# Mutating a minibinder against a bacterial DUF507 family protein

The target was a bacterial DUF507 family protein.

Target sequence: MRVPKGWISVLAKEIIKGLCEKKLVDLNKPEEEVVRSTDKLILDELMAEDIINKEVREMLSEYDTQIERGNLDYRRLFELTKRKLVRERDIIL

Starting binder sequence: QAKGSFESEREERRFIRKMFRIAKKIIKLLKENSSYIGDELADAFEERDESDPEAILIILQQIADRLLKRGDGDDEDVKALIKFLEDYRKAQ

Co-folded model of the target and the binder:
């Protein structure tokens, strides 16, 4: 699933602005800095699986010939490699 | 088509899980960057775990409210979020 980048920027700003307007929080840093941090964390979360999947595909591309010849099971390799990367980066999918 | 409906339900669940994790990370960010936390969030921010459903739902409701204000209510992800929040409140 893909969310437009413009949607994320607006969402981050509106969340932080809304919390401050409702007096649910009072920031100890400039609002714009907190908005930028929120934007980044939303983007990172929404794109995390796509980034990992792309990286796994790149890592496995060097084995394309062995997979085509049936020497290696691509689906199994993909899942094992993905699990390893998810563990190493502390990503929750 | 049954296949399309099944895949849509899986994508909705994945999106909602991502929204939960985003809300948890926003709560953590606010704990690190706020001089004051309102009473409605205070228990969640004092909890040992950013997974407190009440705090998460407050953040998710802010997200939904702002998206509806913008007129994004026709977006499938926005609809899924709103439906999730409505269903959760009914289960309370």

All structures and mutational effects described here were computed predictions, not measurements.

## G38P/R66K

The binder's loop residue Gly38 made a backbone hydrogen bond with target Leu24, and Arg66, on helix 3, formed a salt bridge with target Glu14. Bearing G38P/R66K, the binder was predicted to bind less strongly, so the starting sequence remained the working design. Pro38 still touched Leu24 but lost the hydrogen bond, while Lys66 left Glu14 for target Trp7, Val10 and Leu11. Proline has no amide hydrogen and restricts the backbone, which may have suited this loop poorly, but either mutation could have been responsible.

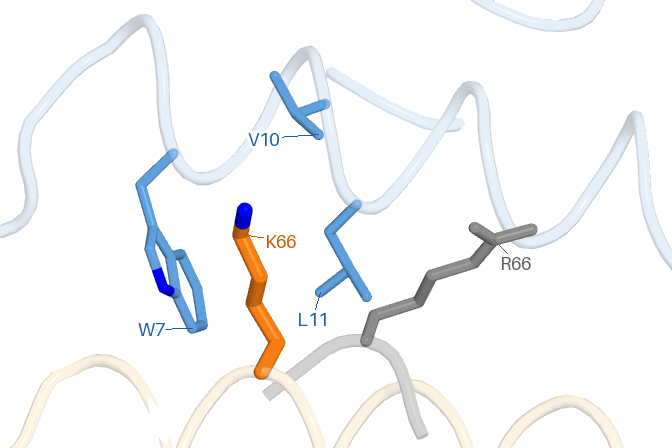
R66K near target Trp7, Val10 and Leu11 (blue), with the old binder laid onto the new pose, the old side chain gray and the new one orange. Throughout, dashed lines are the polar contacts of just the one model drawn; the text follows the consensus of the predictions, so the two can differ.

## N33E/S34G

At the end of helix 1, binder Asn33 hydrogen-bonded to target Asn28 and Lys29 and touched Val34; its neighbour Ser34 only grazed target residues 25 to 28. Predicted binding with N33E/S34G held, and the pair was not kept. Glu33 retained a hydrogen bond to Asn28 and contact with Lys29. Binder Ser35 lost its backbone pairing with target Asp26, perhaps offset by new hydrogen bonds from earlier in helix 1.

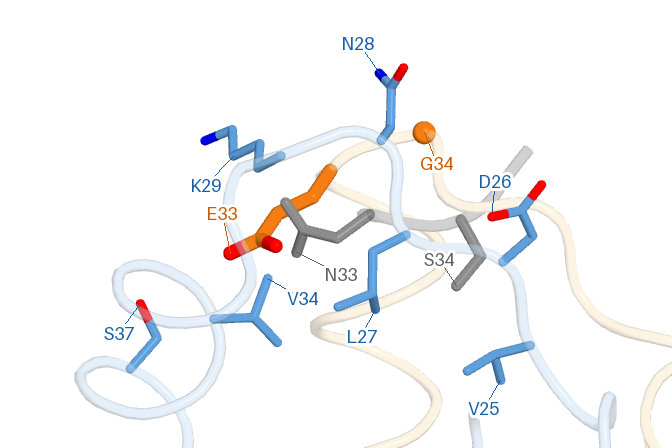
N33E/S34G beside target Val25 through Lys29, Val34 and Ser37.

## K25T

Lys25, on binder helix 1, lay against target Leu41 and formed a salt bridge with Glu45. The binder with K25T was a comparable predicted hit to the working design and was set aside. Thr25 kept the leucine contact without the salt bridge, suggesting that this charge pair was dispensable.

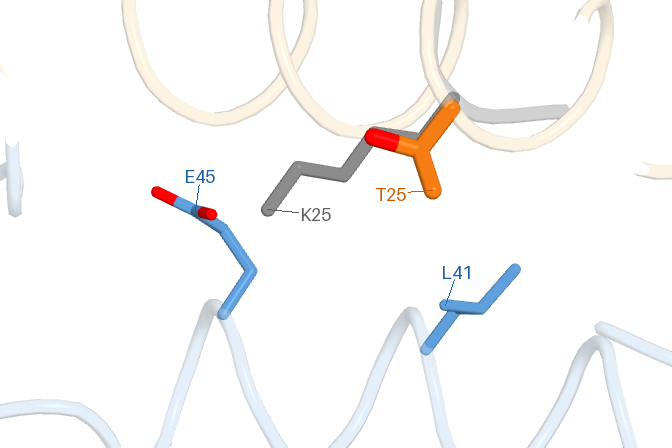
K25T with target Leu41 and Glu45.

## L41F

The binder's own Leu41, on helix 2, rested against target Leu24. Introduced into the binder, L41F improved the predicted affinity and was carried forward. Phe41 kept Leu24 and also reached target Leu19 and Val25. The larger ring probably covered this hydrophobic patch more fully than leucine could, shielding more of it from water.

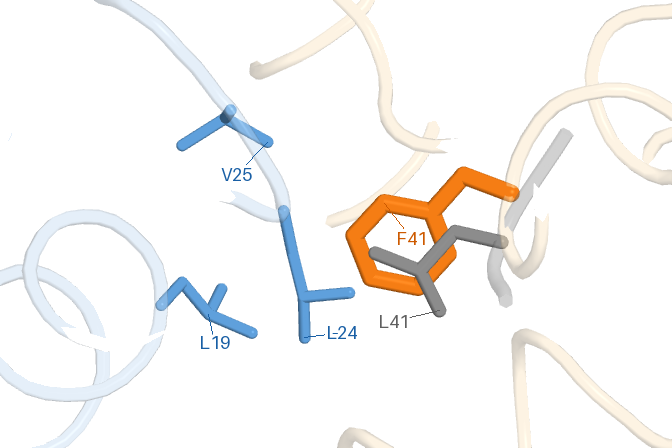
L41F with target Leu19, Leu24 and Val25.

## L67Y

Leu67, on binder helix 3, contacted target Trp7. The L67Y mutant showed reduced binding in the prediction and was dropped. Tyr67 still met Trp7 and gained no partner, while a hydrogen bond from binder Ser34 to target Asn28 disappeared. The contacts did not clearly explain the decline, though a bulky, rigid ring may have fitted less comfortably here.

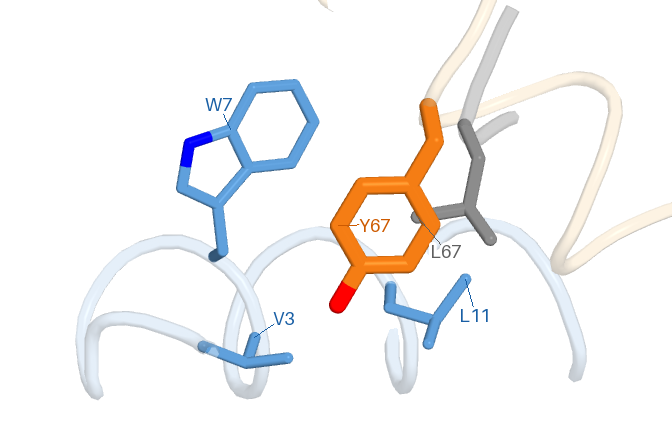
L67Y with target Val3, Trp7 and Leu11.

## E11W/Y36L

Glu11, on binder helix 1, had no consistent target partner. Tyr36, on the binder's short strand, touched target Leu24 and Val25 and paired with the backbone of Asp26. Bearing E11W/Y36L, the binder was expected to bind with unchanged strength, and neither mutation was retained. Trp11 found no partner either, and Leu36 only brushed Leu24. Binder Ile37 picked up target Lys23 and Val25, which may have compensated.

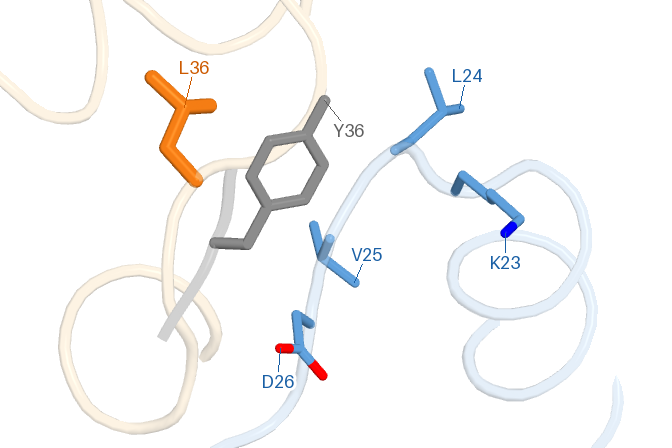
Y36L beside target Lys23 through Asp26.

## R66H/R70L

On binder helix 3, Arg66 contacted target Leu11 and formed a salt bridge with Glu14, while Arg70 lay against target Trp7. Modelled binding with R66H/R70L improved, and both mutations joined L41F in the working design. His66 stayed against Leu11 and Glu14 without the salt bridge, Leu70 reached target Val10 as well as Trp7, and binder Gln62 gained target Ile15. This largely hydrophobic face of the target helix plausibly preferred less charged partners, although neither mutation could be credited alone.

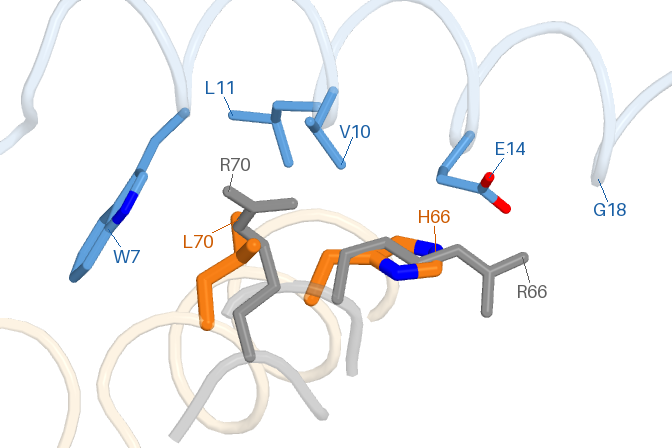
R66H/R70L with target Trp7, Val10, Leu11 and Glu14.

## R17F/N33D

On binder helix 1, Arg17 touched target Ile92, and Asn33 hydrogen-bonded to target Asn28 and Lys29. The binder with R17F/N33D was computed to be on a par with the working design, which stayed as it was. Phe17 made little contact with Ile92, whereas Asp33 preserved the backbone bond to Asn28 and formed a salt bridge with Lys29. A loss and a gain may have cancelled, or both may have mattered little.

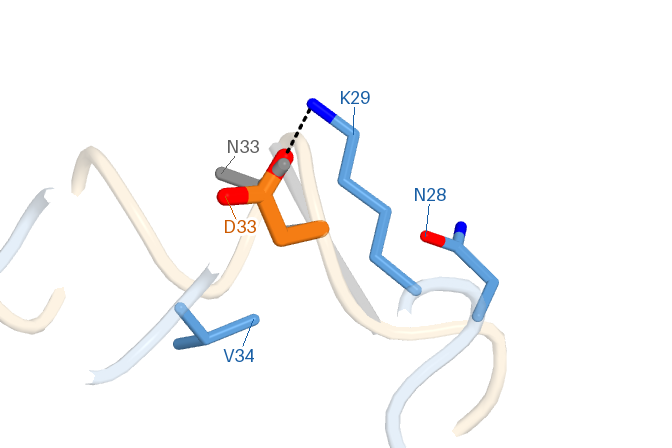
N33D with target Asn28, Lys29 and Val34.

## Q62L

Gln62, on binder helix 3, leaned on target Ile15. Introducing Q62L conserved the predicted affinity, and glutamine was retained. Leu62 extended to target Leu19 while keeping Ile15, a reasonable hydrophobic match. However, binder Lys18 and Arg21 lost contacts with target Ile92 and Asp90, respectively, possibly erasing any benefit.

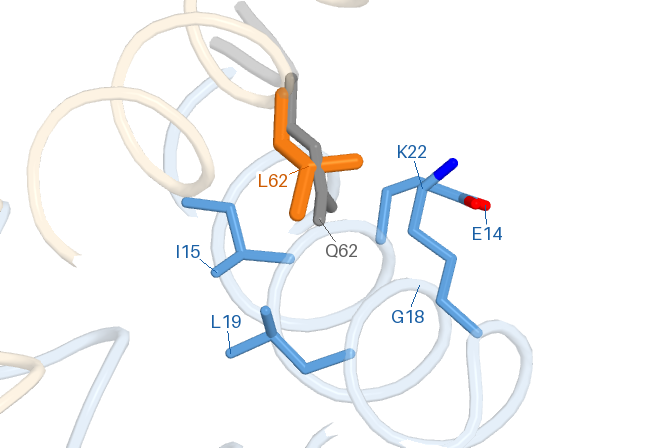
Q62L with target Glu14, Ile15, Gly18 and Leu19.

## S35V

Ser35, in the binder's strand, paired with target Asp26 through the backbone. The S35V mutant showed unchanged predicted binding and was not taken forward. Val35 made the same hydrogen bond. Valine generally suits strands, but a main-chain interaction probably depended little on this side chain.

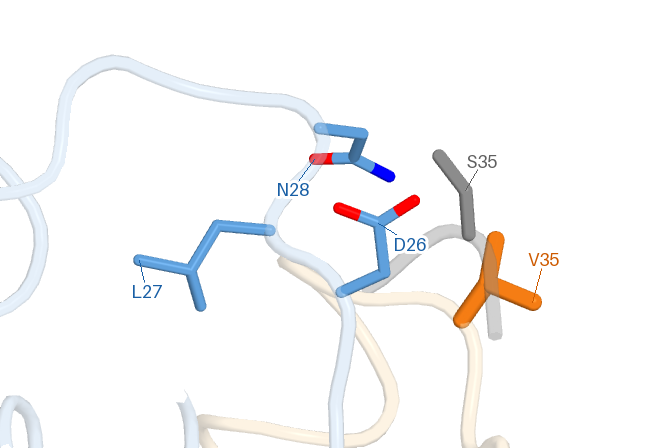
S35V with target Asp26, Leu27 and Asn28.

## S34G

The binder's loop residue Ser34, this time changed alone, only skimmed target Val25 through Asn28. With the S34G substitution, the binder was predicted to bind about as strongly as before, and serine stayed. Gly34 made a backbone hydrogen bond to Asn28. Glycine's flexibility may have allowed that bond while making the loop costlier to order.

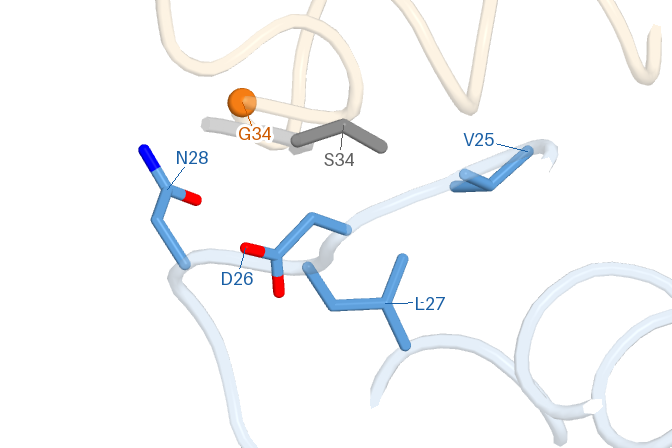
S34G beside target Val25 through Asn28.

## L67F/L70K

On helix 3 of the working design, Leu67 touched target Leu11, and Leu70 covered target Trp7 and Val10. Computed binding with L67F/L70K worsened, so both leucines remained. Phe67 exchanged Leu11 for Trp7, and Lys70 kept Trp7 but lost Val10. Together with L67Y, this suggested that aromatic rings were unwelcome at position 67, though placing a charge by the hydrophobic patch could also have contributed.

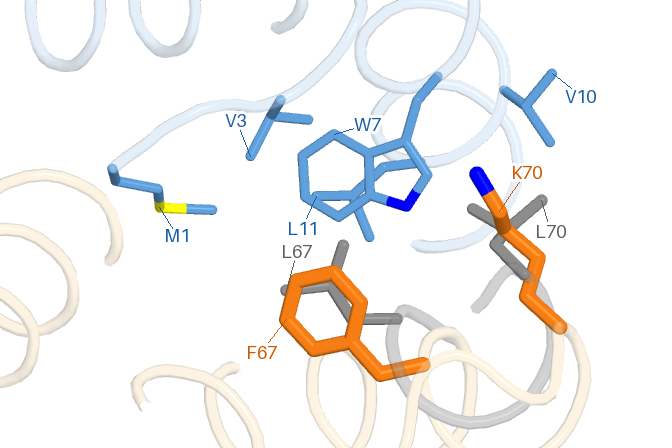
L67F/L70K with target Met1, Val3, Trp7, Val10 and Leu11.

## R17K

Arg17, on binder helix 1, rested on Ile92 near the target's C terminus. The binder with R17K came out as a comparable hit in the prediction and was not adopted. Lys17 touched the same isoleucine, presumably because both side chains offer a long aliphatic stem beneath a positive tip.

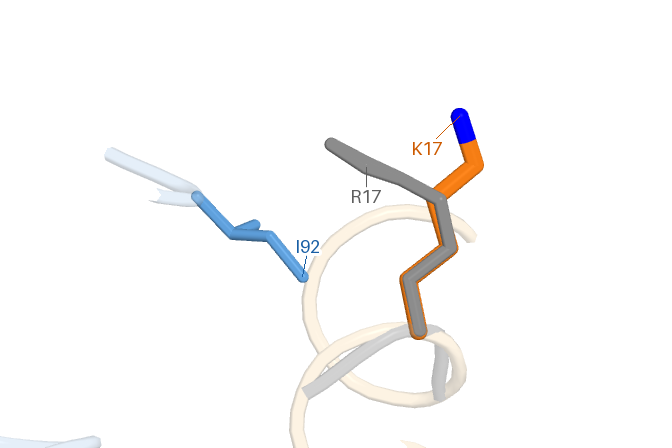
R17K with target Ile92.

## H66F/L70K

Binder His66 contacted target Leu11 and Glu14, while Leu70, a helical turn away, met target Trp7 and Val10. Introduced together, H66F/L70K left the expected affinity intact, and the working design did not change. Phe66 spread across Trp7, Val10, Leu11 and Glu14, whereas Lys70 again lost Val10. Either the broader ring contact compensated for the lysine, or lysine cost little and Phe67 had been the main liability in L67F/L70K.

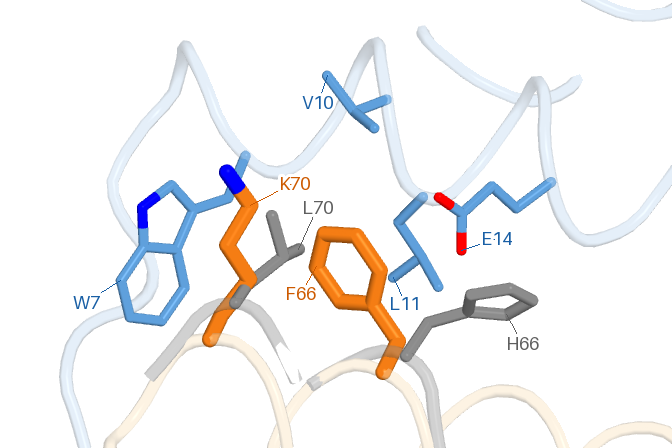
H66F/L70K with target Trp7, Val10, Leu11 and Glu14.

## S35H

Binder Ser35 engaged the target's strand through its main-chain bond to Asp26. The S35H mutant showed much the same modelled binding and was left behind. His35 kept that bond and added contact with target Asn28. Binder Tyr36 lost its backbone bond to Asp26 as binder Ile37 gained one to target Leu24, so the strand seemed able to adjust its pairing at little cost.

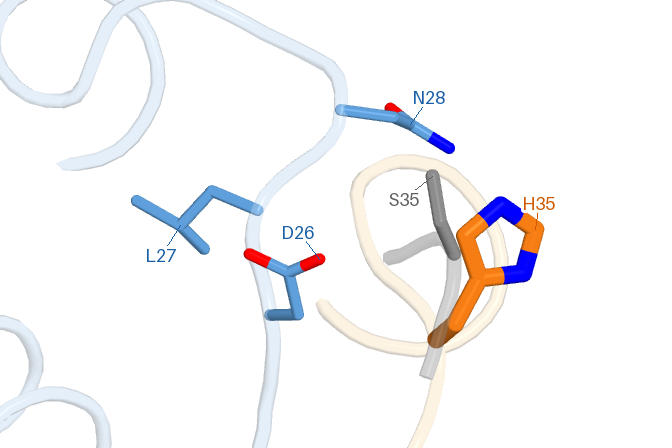
S35H with target Asp26, Leu27 and Asn28.

## Y36F

In the working design's strand, Tyr36 lay against target Asp26 and hydrogen-bonded to its backbone. Bearing Y36F, the binder had unchanged predicted binding strength, and tyrosine was kept. Phe36 lost the Asp26 interactions and only grazed target Leu24 and Val25. As in the mutant containing Y36L, the tyrosine appeared to be nonessential.

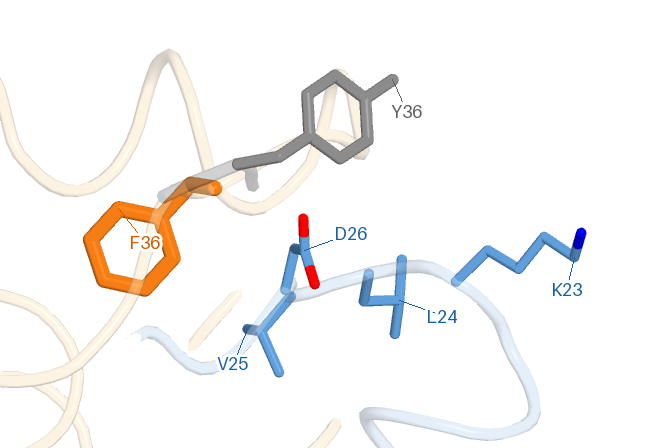
Y36F beside target Lys23 through Asp26.

## I37M

Ile37, also in the binder's strand, made only glancing contact with target Leu24 and Val25. Predicted binding with I37M held steady, and the mutation was not carried forward. The longer Met37 settled against Val25, but that added contact was apparently too modest to matter.

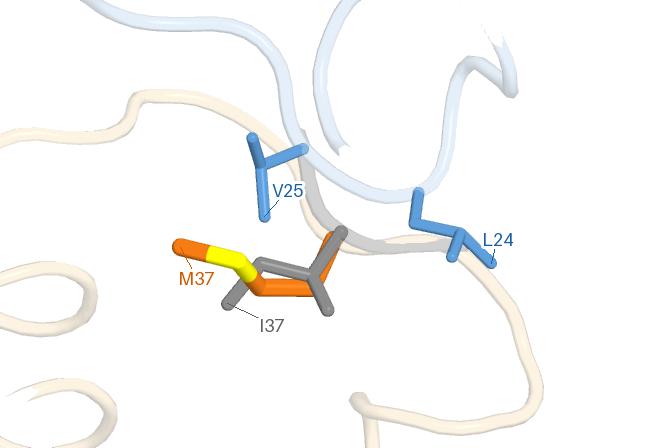
I37M with target Leu24 and Val25.

## I22F

Ile22, on binder helix 1, sat against target Ile42, Glu45 and Leu46. The binder with I22F was predicted to be a far weaker hit than the working design and was rejected. Phe22 kept Ile42 and Glu45 but traded Leu46 for target Leu41. Further along the helix, binder Ile26 lost target Leu41 and binder Leu29 lost target Thr38. The ring was probably too bulky for this site and disturbed the packing between the helices.

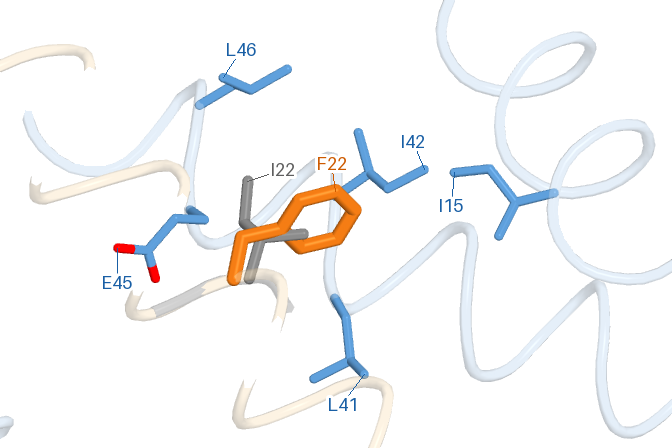
I22F with target Ile15, Leu41, Ile42, Glu45 and Leu46.

## E32Q

Glu32, near the end of binder helix 1, scarcely reached target Asn28. Introduced into the binder, E32Q conserved the computed affinity and was not kept. Gln32 remained just as peripheral, which likely explained why removing the charge made no clear difference.

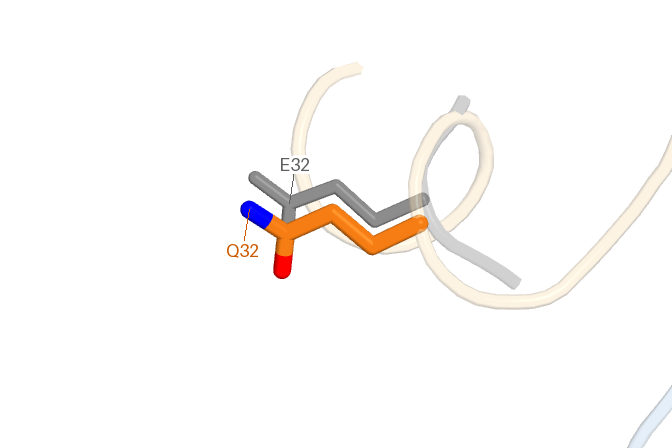
E32Q, with no target residue close enough to be drawn.

## What the predictions favored for this target

The best design carried L41F/R66H/R70L. It was predicted to bind far better than the starting binder, with a confidently modelled interface.

Final binder sequence: QAKGSFESEREERRFIRKMFRIAKKIIKLLKENSSYIGDEFADAFEERDESDPEAILIILQQIADHLLKLGDGDDEDVKALIKFLEDYRKAQ

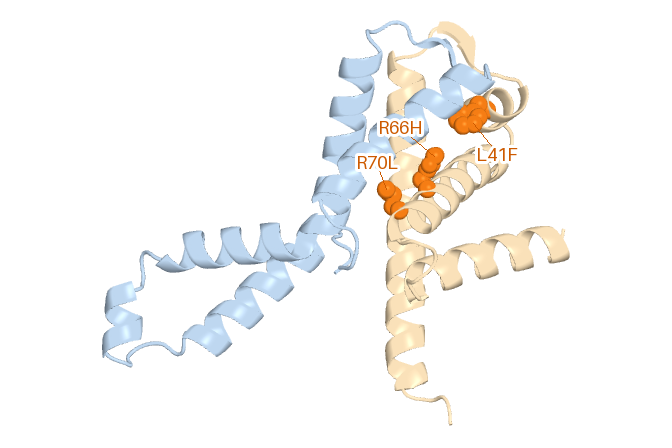
The final complex, with the target pale blue, the binder pale orange and the side chains that differ from the start as orange spheres.

The predictions favored an aliphatic ridge on binder helix 1, where Ile22, Ile26 and Leu29 met the target helix bearing Thr38, Leu41, Ile42 and Leu46. Of these binder positions, only 22 was varied, and phenylalanine there caused the largest setback. By contrast, an aromatic ring was favored at binder position 41, against target Leu19 and Leu24.

On helix 3, the preferred combination was His66 with Leu67 and Leu70, facing target Trp7, Val10, Leu11 and Glu14. Hydrophobic coverage there seemed more valuable than keeping the arginines and the Glu14 salt bridge. Binder residues 33 to 38 engaged target Leu24, Asp26 and Asn28 mainly through backbone hydrogen bonds, and positions 33 to 37 accepted different side chains without predicted gain, as did positions 17, 25, 32 and 62.

The changes to avoid, by these predictions, were a bulky ring at binder position 22, aromatic residues at 67 and, less certainly because it was never tested alone, proline at 38.